A phenylalanine in a short helix near the N terminus of the target, a Zn-ribbon domain-containing OB-fold protein, offers its ring to the third heavy-chain loop (CDR-H3) of an antibody Fv.

Target sequence: MFTRDAFVGWLQEKKLMGARCGKCGQVYLPPRPYCPSCRSSEMEWHELSGRGEVAAFTAVHVAPTFMEKQGFGRGKPYATAVVRLQEGPGISARLVGVDAARPEEIKVGTQVEVDFLEVEAEGGKQVDLAFRPAT

Starting Fv: VH: EVQLVESGGGLVQPGGSLRLSCAASGFALDLYDESWVRQAPGKGLEWVSLIMWFKGDTYYADSVKGRFTISRDNSKNTLYLQMNSLRAEDTAVYYCAREQWFYILDYSIVWGQGTLVTVSS VL: DIQMTQSPSSLSASVGDRVTITCQASQDIDEYLNWYQQKPGKAPKLLIYDASYLATGVPSRFSGSGSGTDFTFTISSLQPEDIATYYCQQEYDTFLTFGQGTKVEIK

Here is the predicted structure of the unmutated complex.
């Protein structure tokens, strides 16, 4: 199944997964059960490289509850980014390894790589998707 | 703040043409899929057209295929719907929408306020 | 074309009642179904995505379930502000078709 739950399940194995059309070879993110290009239903999971560039970013100063549990909010902002992956698709995730309190130092075009963050959750640790500047 | 604002609606005669605009602010249109959705007076929602972020592929409902063209101008951050050979049944409020991304920290879809197109003699 | 059929087309219920709306797809669409609320003169608002996930800021009295061809949208305790028309929409393919809508009123 090419569902949100399945995508998140792959993140727990530290894999960033898209859907590849078995007929035409096009790769999609979000993953799709149906190829928009050739209309085939022969879709398969495909591991993405996790490399790309920052297309947009935001420094978040008012955190939702799940981010407050990680210590963000009240004077401790965090960053998010839209990342254009080298395979072409885009995705939105946390941007780590940057100073969200100094957003003028974050640049569109920054090369990034996936960072599978281990965070505390109610059922134990879980893996969240993030990106970080590449060395 | 994320916003979509439609414009270009109005009264047009059957067989005429009209171009709708949807100006985006607070986000870049070429980073998302966008759609046009219409609603005839007293009727339900009808999907009209989609332009995909990836490769810019375009899709149309059968009722408008060959008459309408979706496009966007990334330099103006504006989505367009070119409507040709208009018919009375095209009378509707036209909304533009930014489609929801699959993995995003804010799971909301963005809609414009709509612009009315009336096709009448 | 994937056809989406909602039932009922309209309903009346009292404040506090449980309200159920169904949506049937003409083919298997997995869980690629959204539910929208539209109040008169306003743009639609996403309530539920991927059949069962609550959109940000949506009250917990709203819920969705189902997969394949049969989907259910539920308001556990109807409130006066829930007067609206509700639409399902498939996102299985690129044609994003809507159901015909269900008008919900308070009696």
């Amino acid at each position: 199944m090419f569902t949100r739950d399945a995508f998140v399940g792959w993140l727990q194995e530290k894999k960033l997964m898209g859907a590849r059309c078995g007929k035409c070879g096009q790769v999609y993110l979000p993953p799709r059960p149906y190829c928009p290009s050739c209309r085939s239903s022969e879709m398969e999971w495909h591991e993405l490289s996790g490399r790309g560039e920052v297309a947009a970013f935001t420094a978040v100063h008012v955190a939702p509850t799940f981010m407050e549990k990680q210590g963000f909010g009240r004077g401790k902002p965090y960053a998010t980014a839209v990342v254009r992956l080298q395979e072409g698709p885009g995705i939105s995730a946390r941007l780590v390894g940057v100073d969200a309190a100094r957003p003028e130092e974050i640049k569109v075009g920054t090369q990034v790589e996936v960072d599978f963050l281990e965070v505390e959750a109610e059922g134990g640790k879980q893996v969240d998707l993030a990106f970080r500047p590449a060395t | 703040e994320v916003q979509l604002v439609e414009s270009g609606g109005g009264l047009v005669q059957p067989g005429g043409s009209l171009r709708l605009s949807c100006a985006a602010s607070g986000f870049a249109l070429d980073l998302y899929d966008e759609s046009w959705v219409r609603q005839a007076p007293g009727k339900g929602l009808e999907w009209v057209s989609l332009i995909m972020w990836f490769k810019g592929d375009t899709y149309y409902a059968d009722s408008v295929k060959g008459r309408f063209t979706i496009s966007r101008d990334n330099s103006k951050n504006t989505l367009y719907l070119q409507m040709n050979s208009l018919r009375a049944e095209d009378t509707a409020v036209y909304y533009c929408a930014r489609e929801q991304w699959f993995y995003i920290l804010d799971y909301s879809i963005v809609w414009g306020q709509g612009t009315l197109v009336t096709v009448s003699s | 074309d994937i056809q989406m059929t909602q039932s009922p087309s309209s309903l009346s219920a009292s404040v506090g009642d449980r309200v159920t709306i169904t949506c049937q797809a003409s083919q298997d669409i997995d869980e690629y179904l959204n539910w929208y609320q539209q109040k008169p003169g306003k743009a639609p608002k996403l309530l539920i995505y991927d059949a069962s996930y609550l959109a940000t800021g949506v009250p917990s009295r709203f819920s969705g379930s189902g997969s394949g061809t049969d989907f259910t949208f539920t308001i556990s305790s109807l409130q006066p502000e829930d007067i609206a028309t509700y639409y399902c929409q498939q996102e299985y393919d690129t044609f994003l078709t809507f159901g015909q809508g269900t008008k919900v009123e308070i009696k």

The structures and binding effects described here come from computation, so they are plausible estimates rather than measurements. H: and L: mark the antibody's heavy and light chains, each numbered sequentially, and unprefixed residues belong to the target. Each variant is compared with the parent, the best design up to that point.

## Variant 1: CDR-L1

L:p.Tyr32Val replaces a tyrosine that hydrogen-bonds to the Phe2 backbone and rests against Pro33. Predicted affinity falls. Valine holds no stable contact, and the pose shifts, moving H:Trp101 from Val82, Gly90 and Ser92 toward Phe7, Pro30 and Pro31. Tyrosine's reach and hydroxyl probably help fix the antibody's orientation.

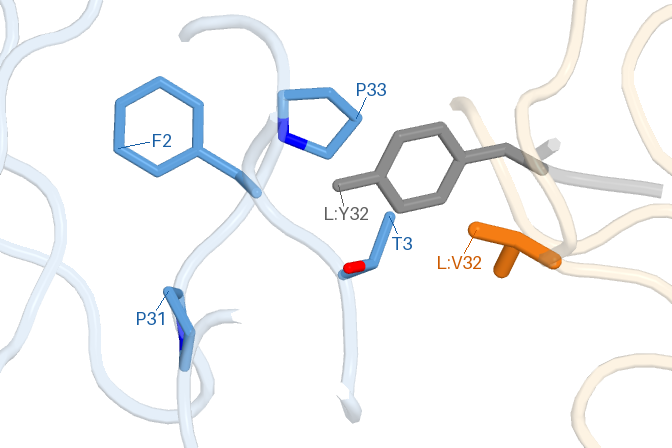
L:p.Tyr32Val near Phe2, Pro31 and Pro33, with the old side chain gray, the new one orange and target residues blue. Dashes in these pictures mark polar contacts in a single prediction; a bond that most other predictions lack is treated as absent in the text.

## Variant 2: CDR-H3

H:p.Tyr103Val alters a residue nestled among Phe7, Leu11, Ile91 and Leu129. The variant ranks lower. Valine only grazes Ser92, and H:Trp101 loses Val82 and Ser92. Though hydrophobic, valine seems too short to fill this nonpolar patch.

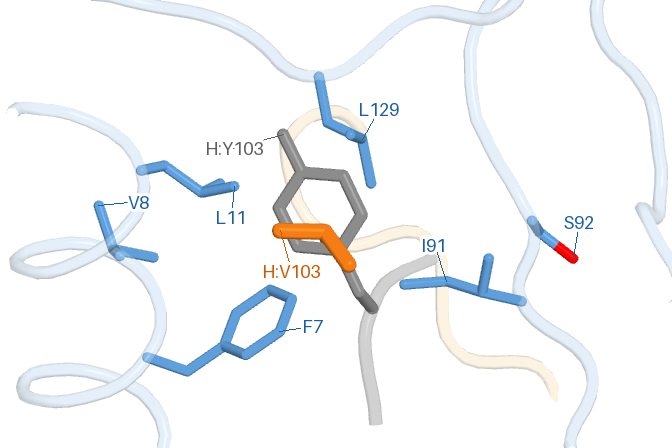
H:p.Tyr103Val with Phe7, Leu11, Ile91 and Leu129.

## Variant 3: CDR-L2

L:p.Asp50Glu lengthens an acidic side chain that just brushes Arg4. Predicted affinity drops. Glutamate lies against Arg4 and forms a salt bridge, but H:Trp101 leaves Val82, Gly90 and Ser92. The ion pair may come at the cost of better packing elsewhere.

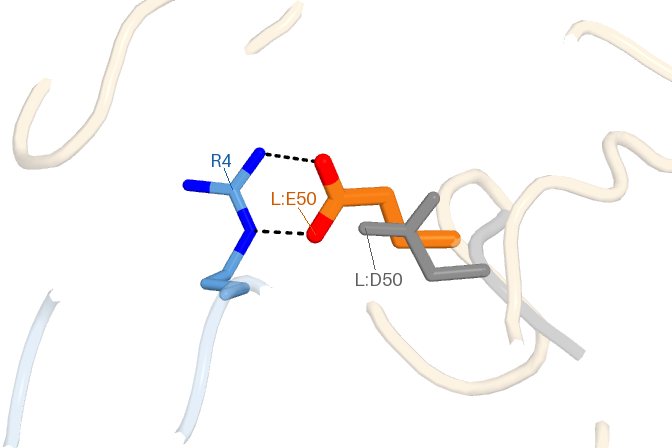
L:p.Asp50Glu beside Arg4.

## Variant 4: CDR-L2

L:p.Asp50Pro removes the charge from the same aspartate at the edge of Arg4. This design ranks below the parent. Proline finds no lasting partner, the pose moves, and H:Trp101 loses the same contacts. With both replacements faring worse, aspartate plausibly offers a suitable combination of charge and length.

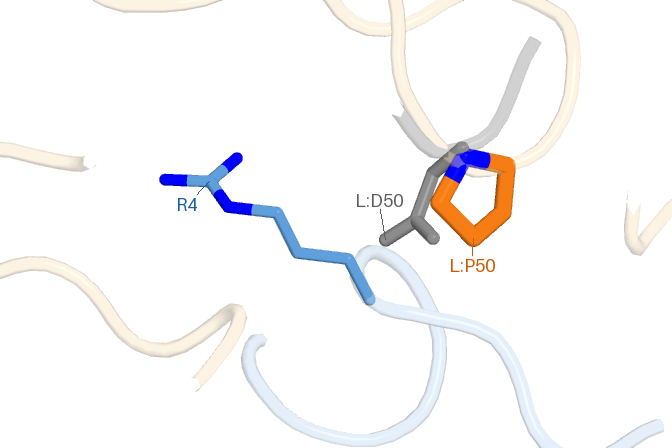
L:p.Asp50Pro beside Arg4.

## Variant 5: CDR-H1 and CDR-L1

H:p.Leu31Ala/L:p.Tyr32Glu changes the leucine touching Ala55 and the tyrosine engaging Phe2 and Pro33. Predicted affinity falls steeply. The complex cannot be placed reliably, so new contacts are unknown. Weakening two separate footholds may be the cause, but their shares cannot be separated.

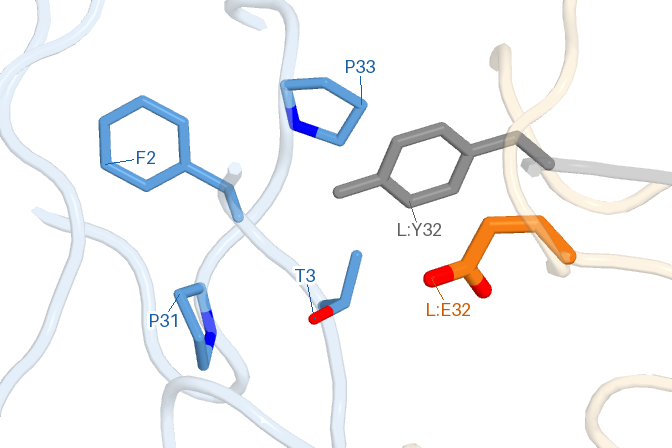
The L:p.Tyr32Glu mutation with Phe2, Pro31 and Pro33.

## Variant 6: CDR-H2

H:p.Trp53Tyr exchanges an aromatic residue lying across Arg84, Gly88, Pro89 and Gly90. Predicted affinity rises, and the variant becomes the parent. Tyrosine stays against Pro89 and hydrogen-bonds to the backbones of Leu29 and Gly90. Its hydroxyl can both donate and accept, which likely suits this exposed main chain better than a broader ring does.

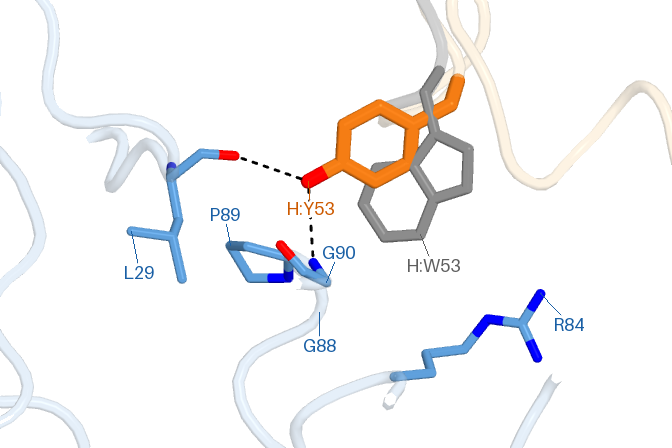
H:p.Trp53Tyr among Leu29, Arg84, Pro89 and Gly90.

## Variant 7: CDR-H1

H:p.Tyr32Pro replaces a tyrosine in marginal contact with Val82. The result ranks lower. Proline makes no persistent contact, and the pose changes: H:Leu29 meets Ala56, Phe57 and Ala81, while H:Leu31 leaves Ala55 and H:Tyr53 loses both backbone hydrogen bonds. Proline's constrained backbone may reshape the loop and displace its neighbours.

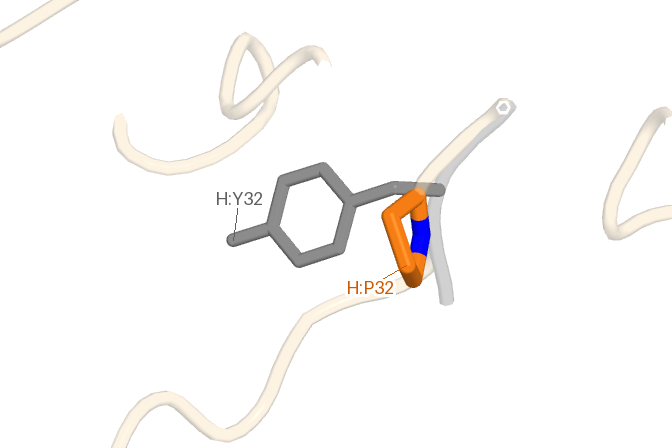
H:p.Tyr32Pro, with the old binder laid onto the new pose and no target residue close enough to draw.

## Variant 8: CDR-H3 and CDR-L1

H:p.Leu105Tyr/L:p.Asp30Ile changes a leucine against Phe66 and an aspartate that, in this parent, skims Pro33. The pair ranks higher and is carried forward. H:Tyr105 keeps Phe66, adds Thr80 and Ala93, and hydrogen-bonds to Asp128. L:Ile30 settles on Pro33, a natural partner for a nonpolar side chain. Either mutation, or both, could account for the gain.

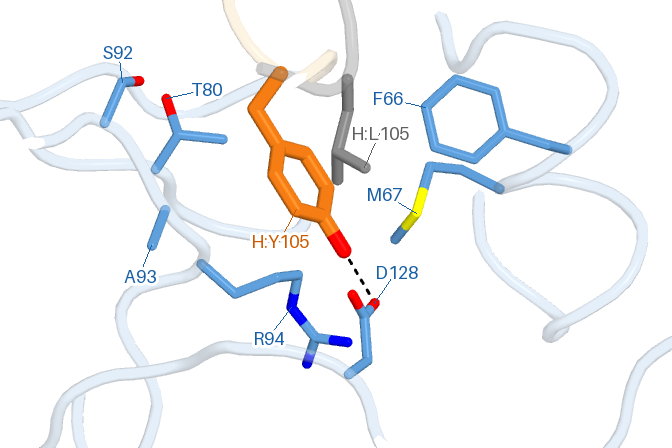
The H:p.Leu105Tyr mutation with Phe66, Thr80, Ala93 and Asp128.

## Variant 9: CDR-H3

H:p.Ile104Val/H:p.Tyr107Lys alters an isoleucine lightly touching Arg4 and Phe66 and a tyrosine with no regular target partner. Predicted affinity is essentially unchanged, so the parent stays. H:Val104 meets Phe7 and hydrogen-bonds to Arg4 through its own backbone, H:Lys107 stays clear of the target, and H:Tyr105 loses Ala93. The mutations may each be neutral, or they may cancel.

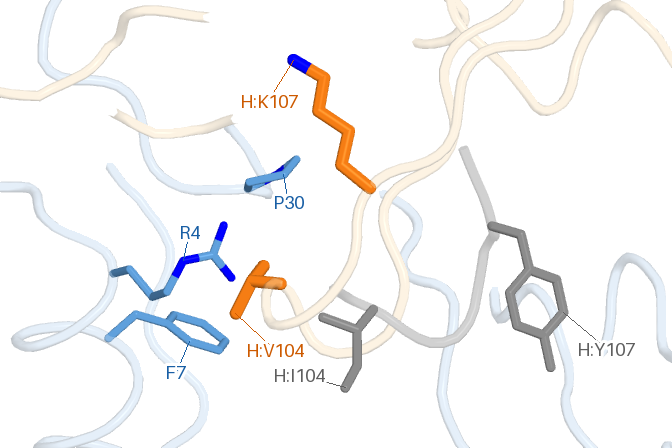
H:p.Ile104Val/H:p.Tyr107Lys near Arg4, Phe7 and Pro30, with the old binder laid onto the new pose.

## Variant 10: CDR-H3 and CDR-L3

H:p.Asp106Tyr/L:p.Tyr92Phe changes an aspartate without stable target contacts and a tyrosine lying on Pro33 and Tyr34. Predicted affinity declines. L:Phe92 keeps only Pro33, and H:Tyr106 finds no partner, although H:Gln100 gains a hydrogen bond to Ser92. Losing Tyr34 may matter, but so may an altered CDR-H3 shape.

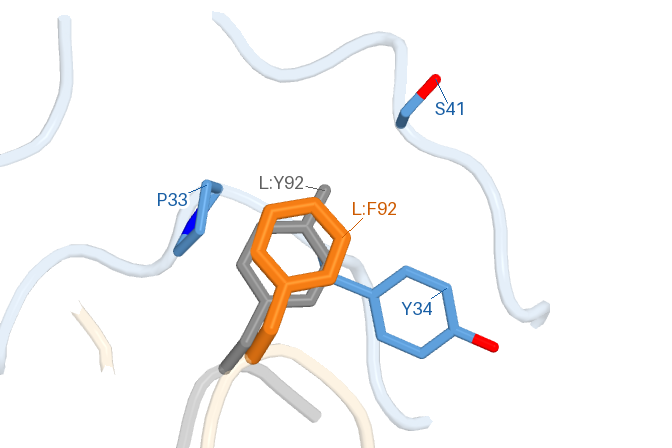
The L:p.Tyr92Phe mutation with Pro33, Tyr34 and Ser41.

## Variant 11: CDR-H3

H:p.Tyr105Gln replaces the ring that contacts Phe66, Thr80, Ala93 and Asp128. The variant ranks about level with the parent, which is retained. Glutamine keeps only Phe66, while H:Tyr103 gains a hydrogen bond to the Leu129 backbone. Either that bond compensates, or the ring's extra contacts contribute little.

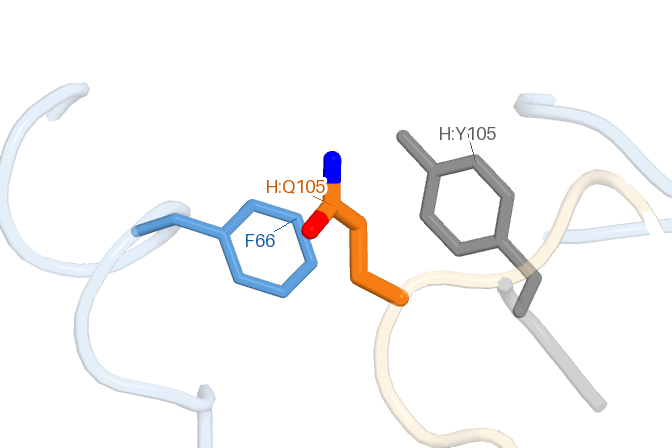
H:p.Tyr105Gln beside Phe66, with the old binder laid onto the new pose.

## Variant 12: CDR-H1

H:p.Leu31Phe enlarges a side chain resting on Ala55 and Val82. It ranks lower. Phenylalanine keeps both partners and reaches Arg84, while H:Tyr105 loses Ala93. The contacts give no clear explanation, though a rigid ring may fit these strands less comfortably.

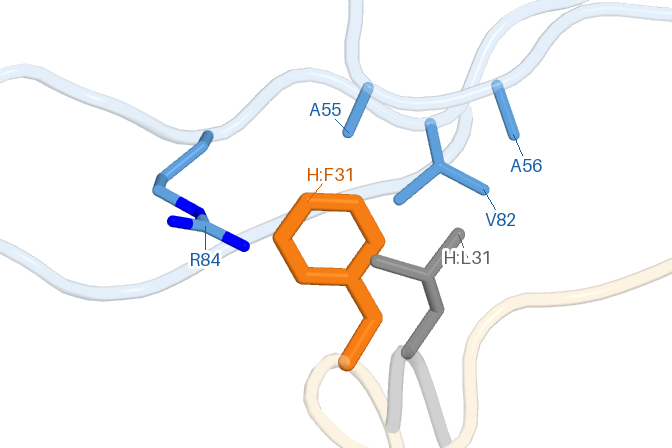
H:p.Leu31Phe with Ala55, Val82 and Arg84.

## Variant 13: CDR-H3

H:p.Ile104Val, now alone, trims the isoleucine that brushes Arg4 and Phe66. Predicted affinity rises, making this the new parent. Valine merely grazes Ser92, but H:Trp101 regains Val82, H:Tyr103 meets Ile91 and H:Phe54 meets Tyr28, while H:Tyr105 loses Ala93. The smaller residue probably lets the aromatic rings seat better. This also suggests that H:Lys107 offset the benefit in variant 9.

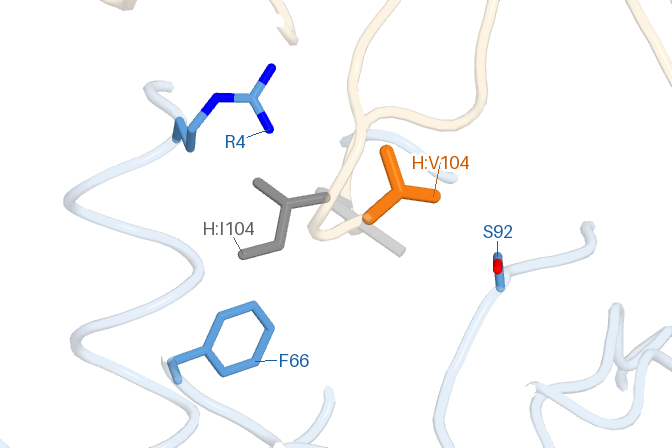
H:p.Ile104Val with Arg4, Phe66 and Ser92.

## Variant 14: CDR-H3

H:p.Tyr107Asp replaces a tyrosine that now lightly touches Arg4. The variant ranks far lower. Aspartate forms no steady contact, and H:Tyr103 loses Ile91. These changes hardly explain so large a drop. Since lysine also seems unfavorable here, the tyrosine may support the loop's conformation.

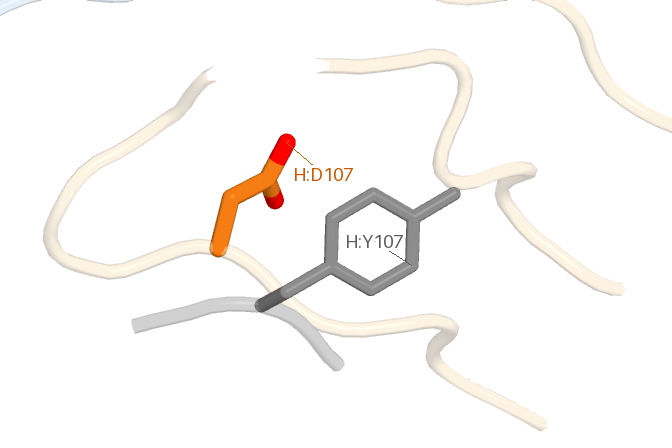
H:p.Tyr107Asp, with the old binder laid onto the new pose and no target residue close enough to draw.

## What the target asks of a binder

The best design is variant 13, carrying H:p.Trp53Tyr/H:p.Ile104Val/H:p.Leu105Tyr/L:p.Asp30Ile. It ranks far above the starting Fv, and its interface is predicted with confidence.

Final Fv: VH: EVQLVESGGGLVQPGGSLRLSCAASGFALDLYDESWVRQAPGKGLEWVSLIMYFKGDTYYADSVKGRFTISRDNSKNTLYLQMNSLRAEDTAVYYCAREQWFYVYDYSIVWGQGTLVTVSS VL: DIQMTQSPSSLSASVGDRVTITCQASQDIIEYLNWYQQKPGKAPKLLIYDASYLATGVPSRFSGSGSGTDFTFTISSLQPEDIATYYCQQEYDTFLTFGQGTKVEIK

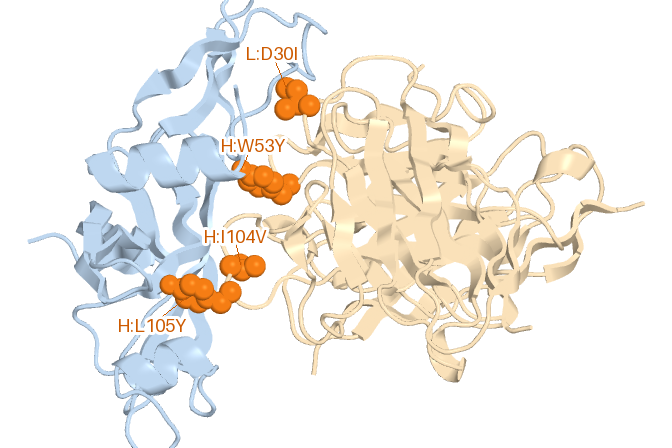
The final complex, with the target pale blue, the binder pale orange and side chains that differ from the start as orange spheres.

The predictions favor an aromatic CDR-H3 core. H:Tyr103 fills the patch formed by Phe7, Leu11, Ile91 and Leu129. Beside it, and never themselves mutated, H:Phe102 covers Arg4, Phe7, Pro30 and Pro31, and H:Trp101 lies on Val82 and Gly90 to Ser92. Compact H:Val104 appears to help these rings settle, while H:105, facing Phe66, accepts tyrosine or glutamine.

Around that core, the modelled interface prefers tyrosines that reach target backbone: H:Tyr53 at Leu29 and Gly90, and L:Tyr32 at Phe2. It also favors leucine at H:31 against Ala55 and aspartate at L:50, which pairs with Arg4 in the final model. L:Ile30 and L:Tyr92 cover Pro33, though neither is tested alone.

The predictions argue against shrinking H:Tyr103 or L:Tyr32, enlarging H:Leu31 or L:Asp50, placing proline at H:32 or L:50, and putting a charge, especially aspartate, at H:107. An added contact is no assurance of higher predicted affinity, particularly when the core loses its packing.